# Designing a minibinder against a major tropism determinant protein

Our target is a bacterial protein containing a major tropism determinant N-terminal domain, and the sequence used may be just one domain of it.

Target sequence: MLIQFKRGNKVDLPILESGEPAFTTDTKNLYIGTGTENVQIAGDQTYTHIQSVPAMVWTVTLPEWFKEHPGVVITDSAGTQVFGEVNYSYPVVTLSFAAPFGGQAHFN

The site is a patch of strands and adjoining loops, approached by a helical minibinder of 89 residues.

Starting binder: SNPMIEPLEATLETLENAIFNDRIGERVGEGAVKIIEEEIRESRNRRKRRELRRVLRKFRRFLEKEELDKDELMELLRELIEILKKFEN

Predicted complex (target, then binder):
């Protein structure tokens, strides 16, 4: 049995009834209505880069479907946020740090 | 073996084909200075400390330049790695 959500462009999205789901085909977001507003519950594009070998420079190639200047949160292997220089040259993002480490870069 | 050798080699390998600008060079150079300073603090070997202080001055002079050169940074990183390998034992 196939079950499909209501779908269409974001600009055409009506206020959904309570518990009614919808998928925006242009922005690729999933919403659930409350009856008075639409709550986004999924669909933000994310990409996670994993840096297994510690280094002072990480090079990340974003997927082709990704936006050009995503925000990034960088975490070490313990999940602690670290900060570095972020240089965008789409589709490549270069992260550079004043210490070598491994961890993750979470792009949004 | 010295735990900084692999991370420094990984950094050098990445830099070879990476986008480079003064901010990237500054971050990597600052990281190298901190690594060298810690190695000097921990070392009981006078010859190792002397060689580390020499390369430390080179990194500091590199960081003072108005424009940072990628090839110069890579050579300094190679020199640091060689010193660390020389005094591994």
């Amino acid at each position: 049995m196939l079950i499909q959500f209501k779908r269409g462009n974001k600009v055409d999205l009506p206020i959904l009834e309570s518990g009614e789901p919808a998928f925006t085909t242009d922005t690729k977001n999933l919403y659930i209505g409350t009856g008075t507003e639409n709550v986004q519950i999924a669909g933000d594009q994310t990409y996670t880069h994993i840096q297994s070998v510690p280094a002072m420079v990480w090079t990340v190639t974003l997927p082709e479907w990704f936006k050009e200047h995503p925000g990034v949160v960088i975490t070490d292997s313990a999940g602690t946020q670290v900060f570095g220089e972020v240089n965008y040259s789409y589709p490549v993002v270069t992260l550079s740090f004043a210490a070598p480490f491994g961890g993750q870069a979470h792009f949004n | 073996s010295n735990p900084m050798i692999e991370p420094l080699e990984a950094t050098l390998e990445t830099l070879e084909n990476a986008i480079f600008n003064d901010r990237i060079g500054e971050r990597v150079g600052e990281g190298a200075v901190k690594i060298i300073e810690e190695e000097i603090r921990e070392s009981r070997n006078r010859r190792k400390r002397r060689e580390l202080r020499r390369v430390l001055r080179k990194f500091r002079r590199f960081l003072e330049k108005e424009e940072l050169d990628k090839d110069e940074l890579m050579e300094l990183l190679r020199e640091l790695i060689e010193i660390l390998k020389k005094f591994e034992n």

One side of the target's site is largely nonpolar, with V53, P54, M56, V57, A98 and P100. The other is more polar, with E85, N87, S89, T94 and S96. Every structure and outcome here is computed rather than measured, so real binding may differ. Each variant changes one binder residue and is compared with the working design, the best we have at that point.

1. What is your call on G31A, in helix 2: keep, cut or indifferent? Cut; predicted binding is far worse. The glycine lightly brushes the target's M56, A98 and A99, and with alanine the binder has no reliable placement. The helix probably lies too close to the target here to admit even a methyl group.

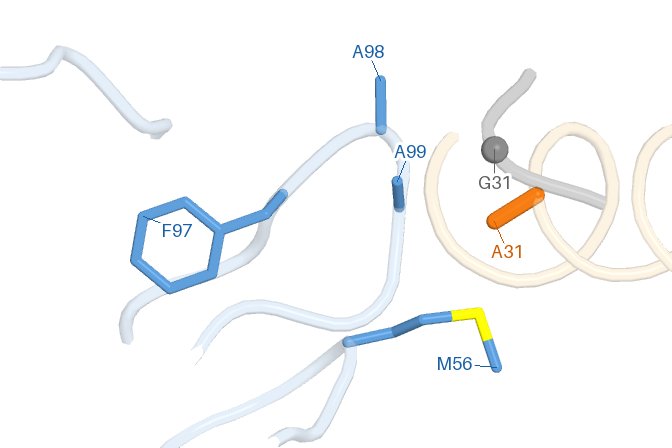
G31A beside target M56, F97, A98 and A99, with the old residue in gray, the new in orange and the target's residues in blue. Each close-up shows one of several predicted models, with close polar atoms joined by dashes; a bond that most other predictions lack is treated as absent in the text.

2. True or false: E30V, in helix 2, would boost affinity? False; predicted affinity stays about level, and we retain E30. Glutamate and valine both just graze the target's A98. A position so loosely engaged seems to care little whether it is charged or nonpolar.

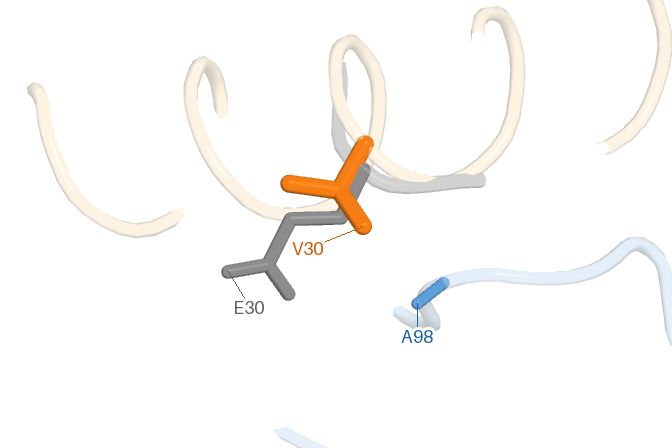
E30V beside target A98.

3. How does N21P, in the loop between helices 1 and 2, bind compared with the working design? More weakly, by prediction, so N21 stays. The asparagine hydrogen-bonds to the target's N87, while the proline variant cannot be placed with confidence. Proline lacks the side-chain amide and restricts the backbone, and either could account for the loss.

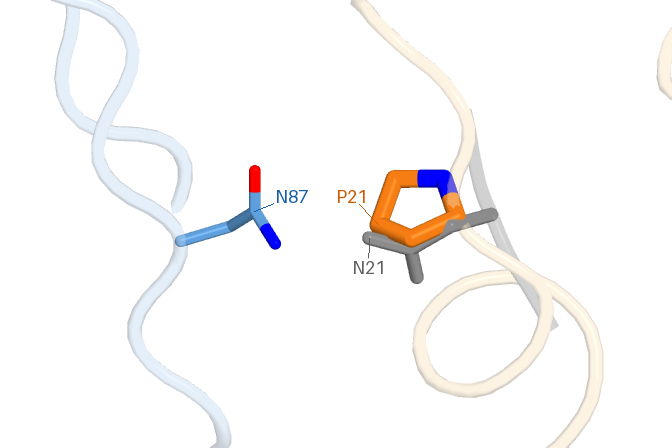
N21P beside target N87.

4. Tighter or looser binding after R23Y, in helix 2? Neither, really, as computed, and we retain R23. Arginine rests against the target's E85 and forms a salt bridge with it; tyrosine keeps the contact without the charge pairing. This suggests that the salt bridge adds little beyond what an aromatic ring can supply.

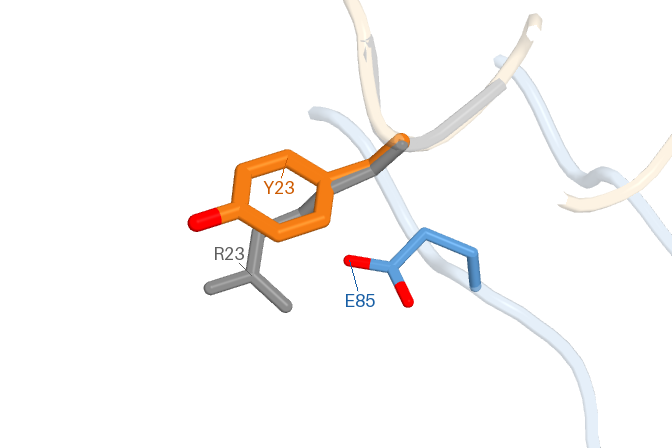
R23Y beside target E85.

5. Does L77R, in helix 4, make the binder stickier? No, it is predicted to be far less sticky, and we discard it. Leucine has no consistent contact with the target, yet arginine leaves the binding arrangement uncertain. Interface contacts do not explain this; perhaps the new charge disturbs the packing of the binder's own helices.

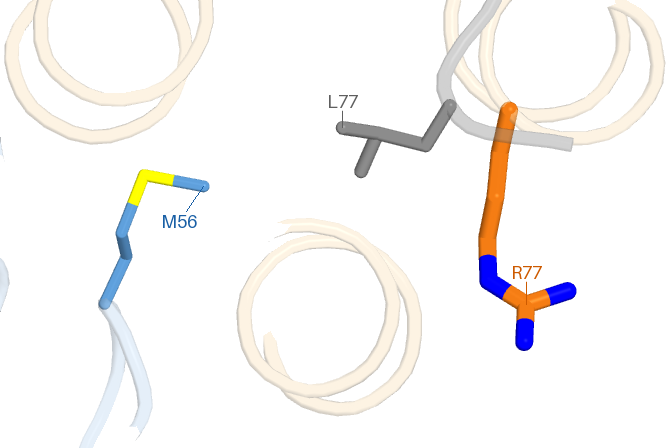
L77R overlaid on the earlier design's pose, with target M56.

6. What would you expect P7I, in helix 1, to do to binding strength? Probably weaken it greatly, says the prediction, so P7 stays. The proline nestles against the target's P54 and P100, whereas isoleucine yields no convincing complex. Both are nonpolar, so the difference may lie in proline's compact ring or in how it shapes the start of the helix.

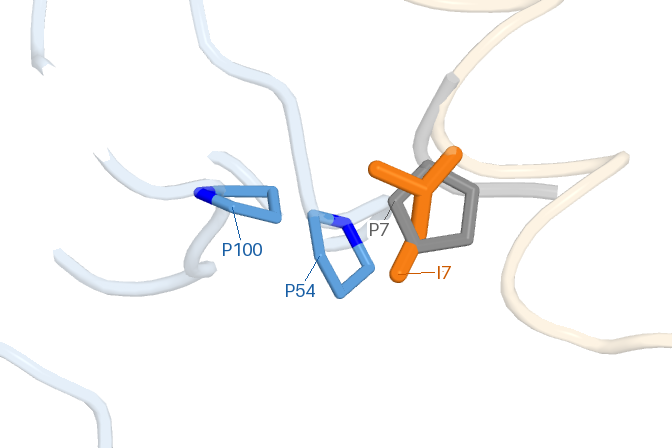
P7I beside target P54 and P100.

7. Keep, cut or indifferent for R27I, in helix 2? Keep; predicted binding improves, and this becomes the working design. Arginine lies against the target's E85, S96 and F97, with a salt bridge to E85. Isoleucine gives up the bridge but touches all three and adds the target's A98. Elsewhere, binder M4 gains target P100 and binder I19 gains target N87 and Y88, while binder I24 loses target T94. Compact nonpolar packing appears to be worth more here than the charge pair.

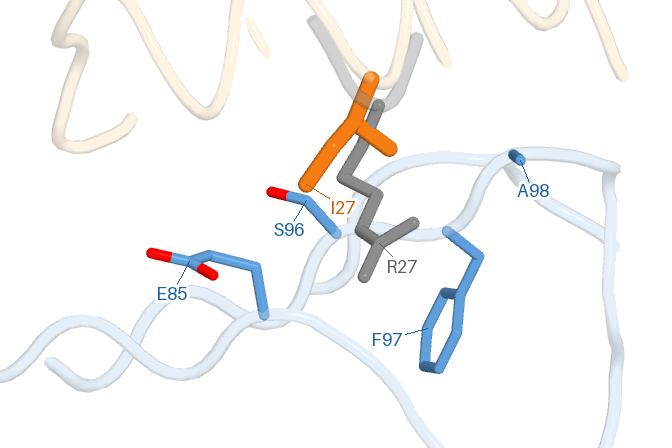
R27I among target E85, S96, F97 and A98.

8. Is it true that T11R, in helix 1, would raise affinity? False; computed affinity falls sharply, and we retain T11. Threonine sits against the target's M56 and hydrogen-bonds to its backbone. With arginine, no dependable binding position emerges. A long, charged side chain probably cannot fit this close approach or reproduce the short reach of the hydroxyl.

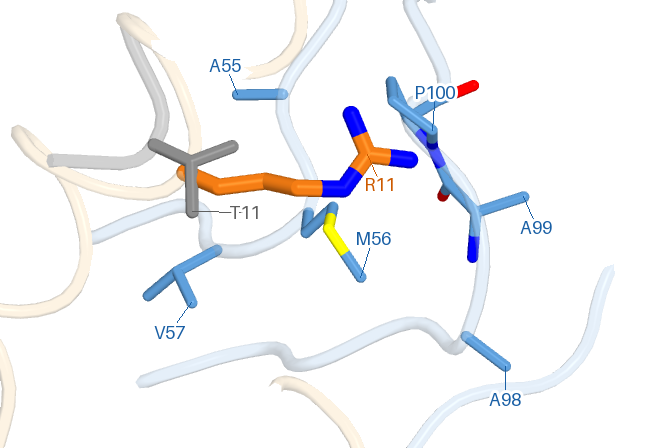
T11R overlaid on the earlier design's pose, with target A55 to V57 and A98 to P100.

9. How would you describe the binding of A18I, in the loop after helix 1, against the working design? It is modelled as tighter, and we carry it forward. Alanine only skims the target's V57, T59 and T94, while isoleucine settles firmly against T94. Its extra carbons plausibly fill a gap over the strands, and the gain comes even though binder I19 loses its packing with target N87, Y88 and S89.

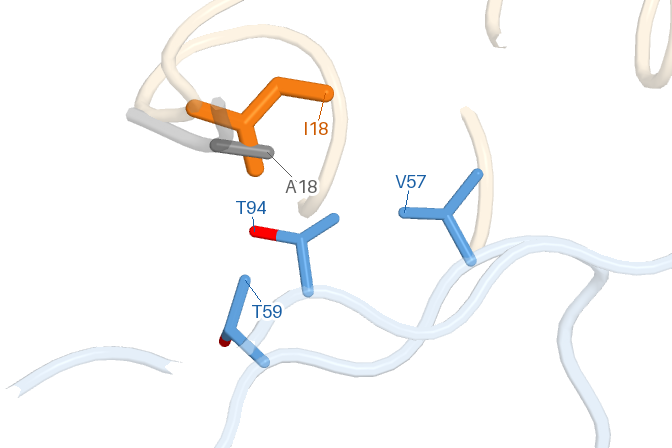
A18I beside target V57, T59 and T94.

10. Is binding tighter or looser after T14A, in helix 1? Neither; the prediction hardly moves, and T14 stays. In the working design, threonine touches the target's V57 and hydrogen-bonds to its backbone. Alanine keeps the contact without the bond, while binder I24 gains target N87 and binder I35 gains target M56. The bond seems dispensable, or else the new contacts make up for it.

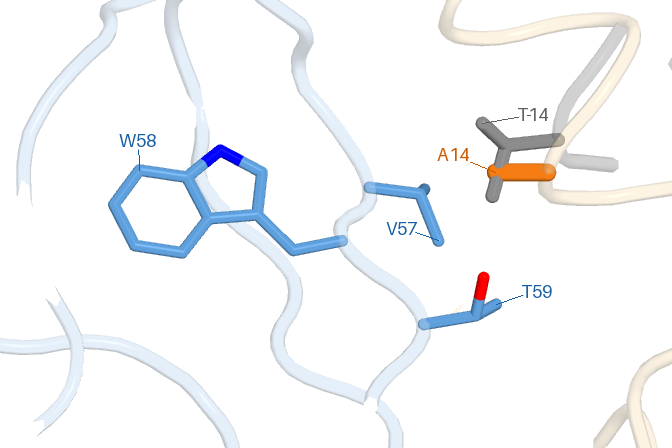
T14A beside target V57, W58 and T59.

11. Is the binder stickier with L15V, in helix 1? No, about equally sticky by prediction, so we retain L15. Leucine leans on the target's V57, which the shorter valine scarcely reaches. Meanwhile binder I18 picks up that same V57 and binder I35 meets target P100, which may offset the loss.

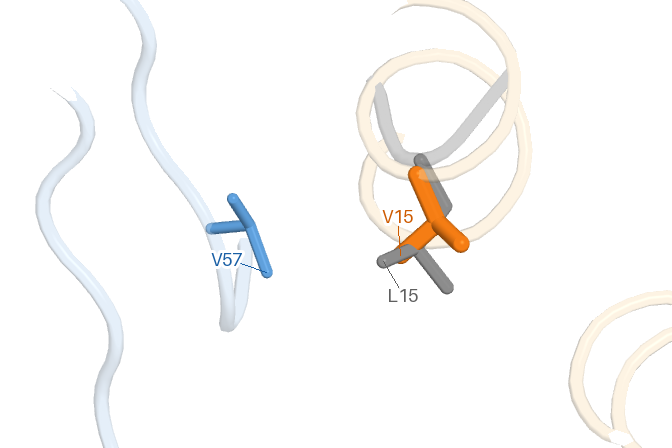
L15V beside target V57.

12. What, if anything, would you expect A32L, in helix 2, to do to binding? It is predicted to strengthen it, and joins the working design. Alanine hardly reaches the target's M56, whereas leucine presses against it. Binder I35 also gains M56, and binder I18 and I24 gain target V57 and N87, respectively. Covering the methionine with nonpolar side chains likely helps seat the wider interface.

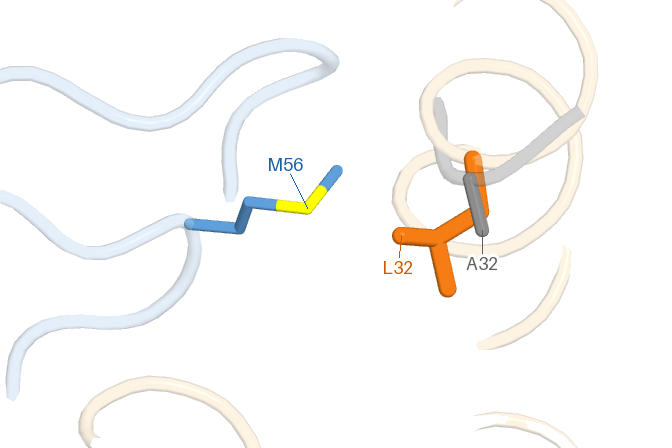
A32L beside target M56.

13. Your call on P7A, in helix 1: keep, cut or indifferent? Cut; modelled binding worsens greatly. Proline's fit against the target's P54 and P100 gives way to an uncertain placement. Since small alanine and bulkier isoleucine both fare badly, the ring itself, or its hold on the backbone, seems to matter more than size.

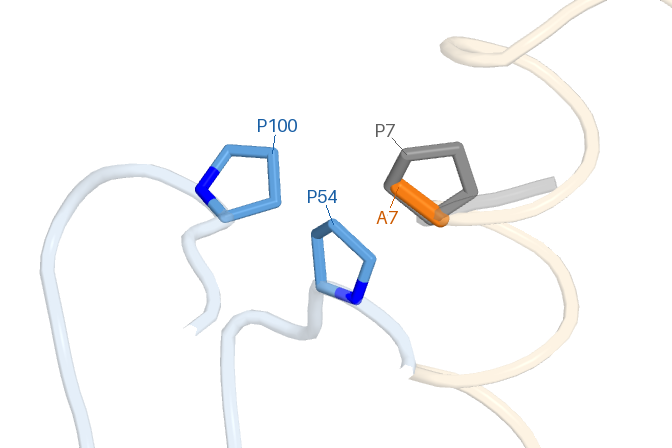
P7A overlaid on the earlier design's pose, with target P54 and P100.

14. True or false: M4Q, early in helix 1, would increase affinity? False; expected affinity drops steeply, and M4 stays. Methionine lies against the target's P100, and the glutamine variant finds no trustworthy fit. The two side chains are similar in length, which points to polarity: an amide is a poor partner for a nonpolar proline ring.

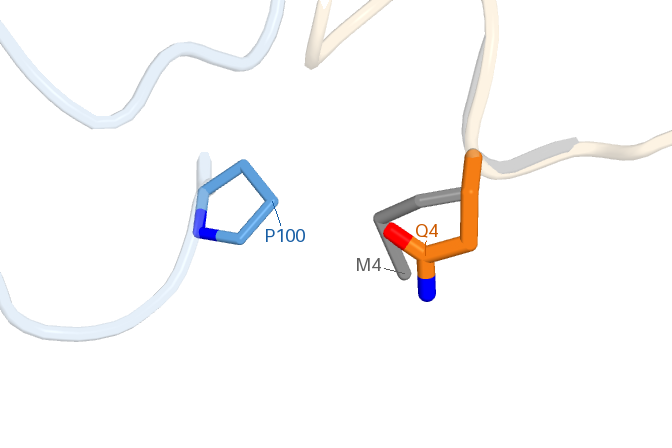
M4Q overlaid on the earlier design's pose, with target P100.

15. How does I19V, in the loop after helix 1, bind relative to the working design? Far more weakly, as computed, so we retain I19. Isoleucine by now only brushes the target's S89; valine has no lasting target contact, and the binder shifts position. So slight a contact does not explain so large a loss, though isoleucine may help shape the loop.

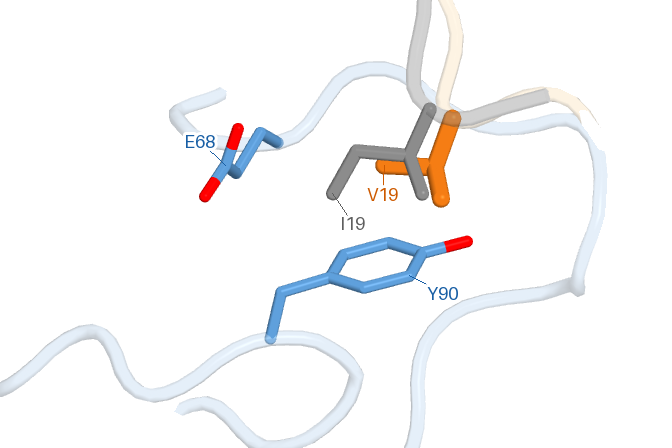
I19V with the old binder overlaid on the variant's pose, showing target E68 and Y90.

16. Tighter or looser with A10M, in helix 1? Much looser, by prediction, and we discard it. Alanine sits just within reach of the target's V53, P54 and A55, while methionine leaves the complex poorly defined. Light contact need not mean spare room, and the longer side chain probably crowds this target loop.

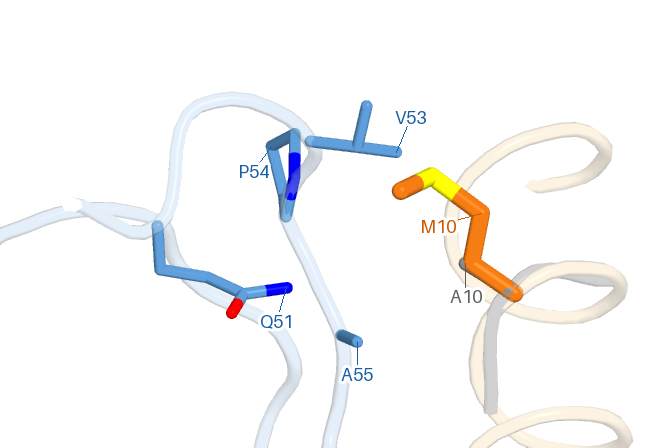
A10M overlaid on the earlier design's pose, with target Q51, V53, P54 and A55.

17. Does T14M, in helix 1, make the binder stickier? No, it is modelled as far less sticky, so T14 stays. Threonine rests on the target's V57, but the methionine variant cannot be positioned reliably. Alanine is tolerated here without a hydroxyl, so excess bulk is the likelier cause.

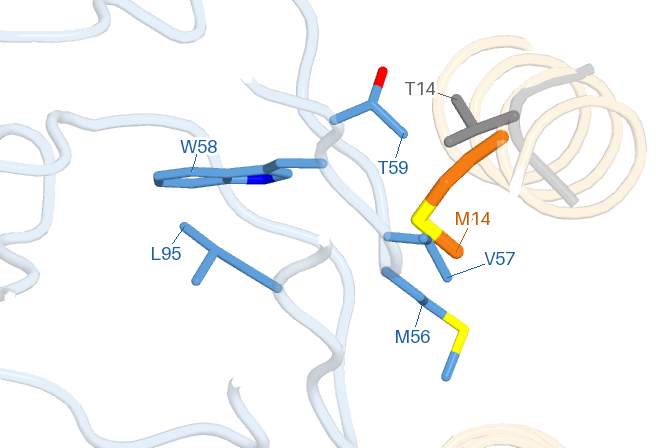
T14M overlaid on the earlier design's pose, with target M56 to T59 and L95.

18. What would you expect L32M, in helix 2, to do to binding strength? Probably weaken it, according to the prediction, so we keep L32. Both side chains lie against the target's M56, and the contacts alone do not separate them. Branched leucine may fit more snugly, or lose less freedom on binding, than flexible methionine.

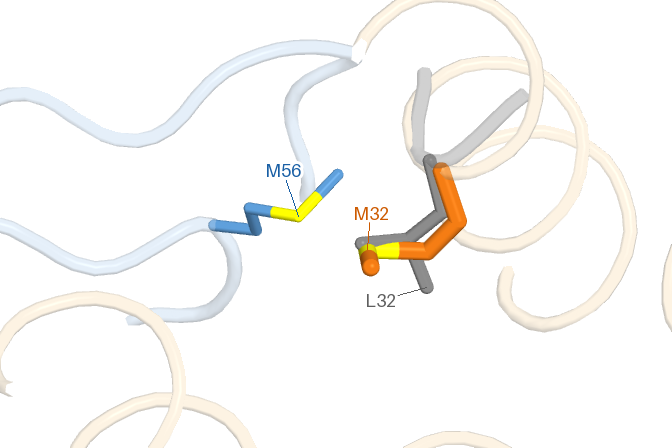
L32M beside target M56.

The best design overall carries R27I, A18I and A32L. Its predicted binding is far better than that of the starting binder, with moderate confidence in the modelled interface.

Final binder: SNPMIEPLEATLETLENIIFNDRIGEIVGEGLVKIIEEEIRESRNRRKRRELRRVLRKFRRFLEKEELDKDELMELLRELIEILKKFEN

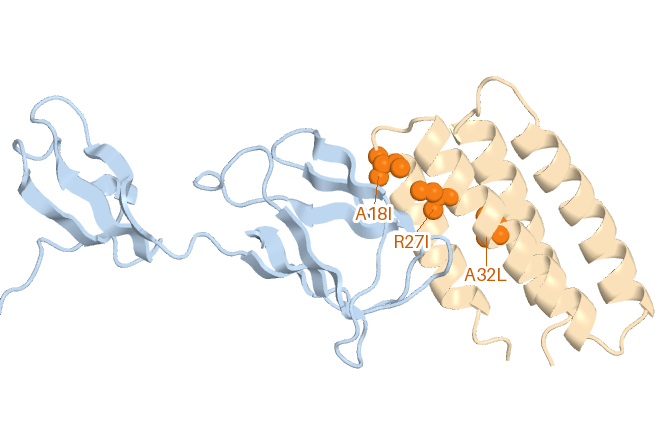
The whole final complex, with the target pale blue, the binder pale orange and the side chains that differ from the start as orange spheres.

So what does this target want from a binder? The predictions favor branched nonpolar side chains at binder positions 18, 27 and 32: isoleucine over target V57 and T94, isoleucine across target E85, S96, F97 and A98, and leucine on target M56. Binder V28 and I35 also gather around that methionine, and binder T11 hydrogen-bonds to its backbone. At one end, the predictions favor proline at binder position 7 against target P54 and P100, and nonpolar M4 on the latter, with binder E6 resting on target V53. At the other, binder I24 covers target N87 and S96, and binder R23 meets target E85, where tyrosine serves about as well.

The predictions also favor keeping binder positions 10, 11 and 14 small, with glycine at 31, and preserving the binder's I19, N21 and L77, although none is a firm contact in the final complex. They argue against bulk where the helices run close to the target, a polar amide at binder position 4, and a charge at 77. A lightly touching residue may mark either a gap to fill or a tight fit to preserve, so each needs its own test.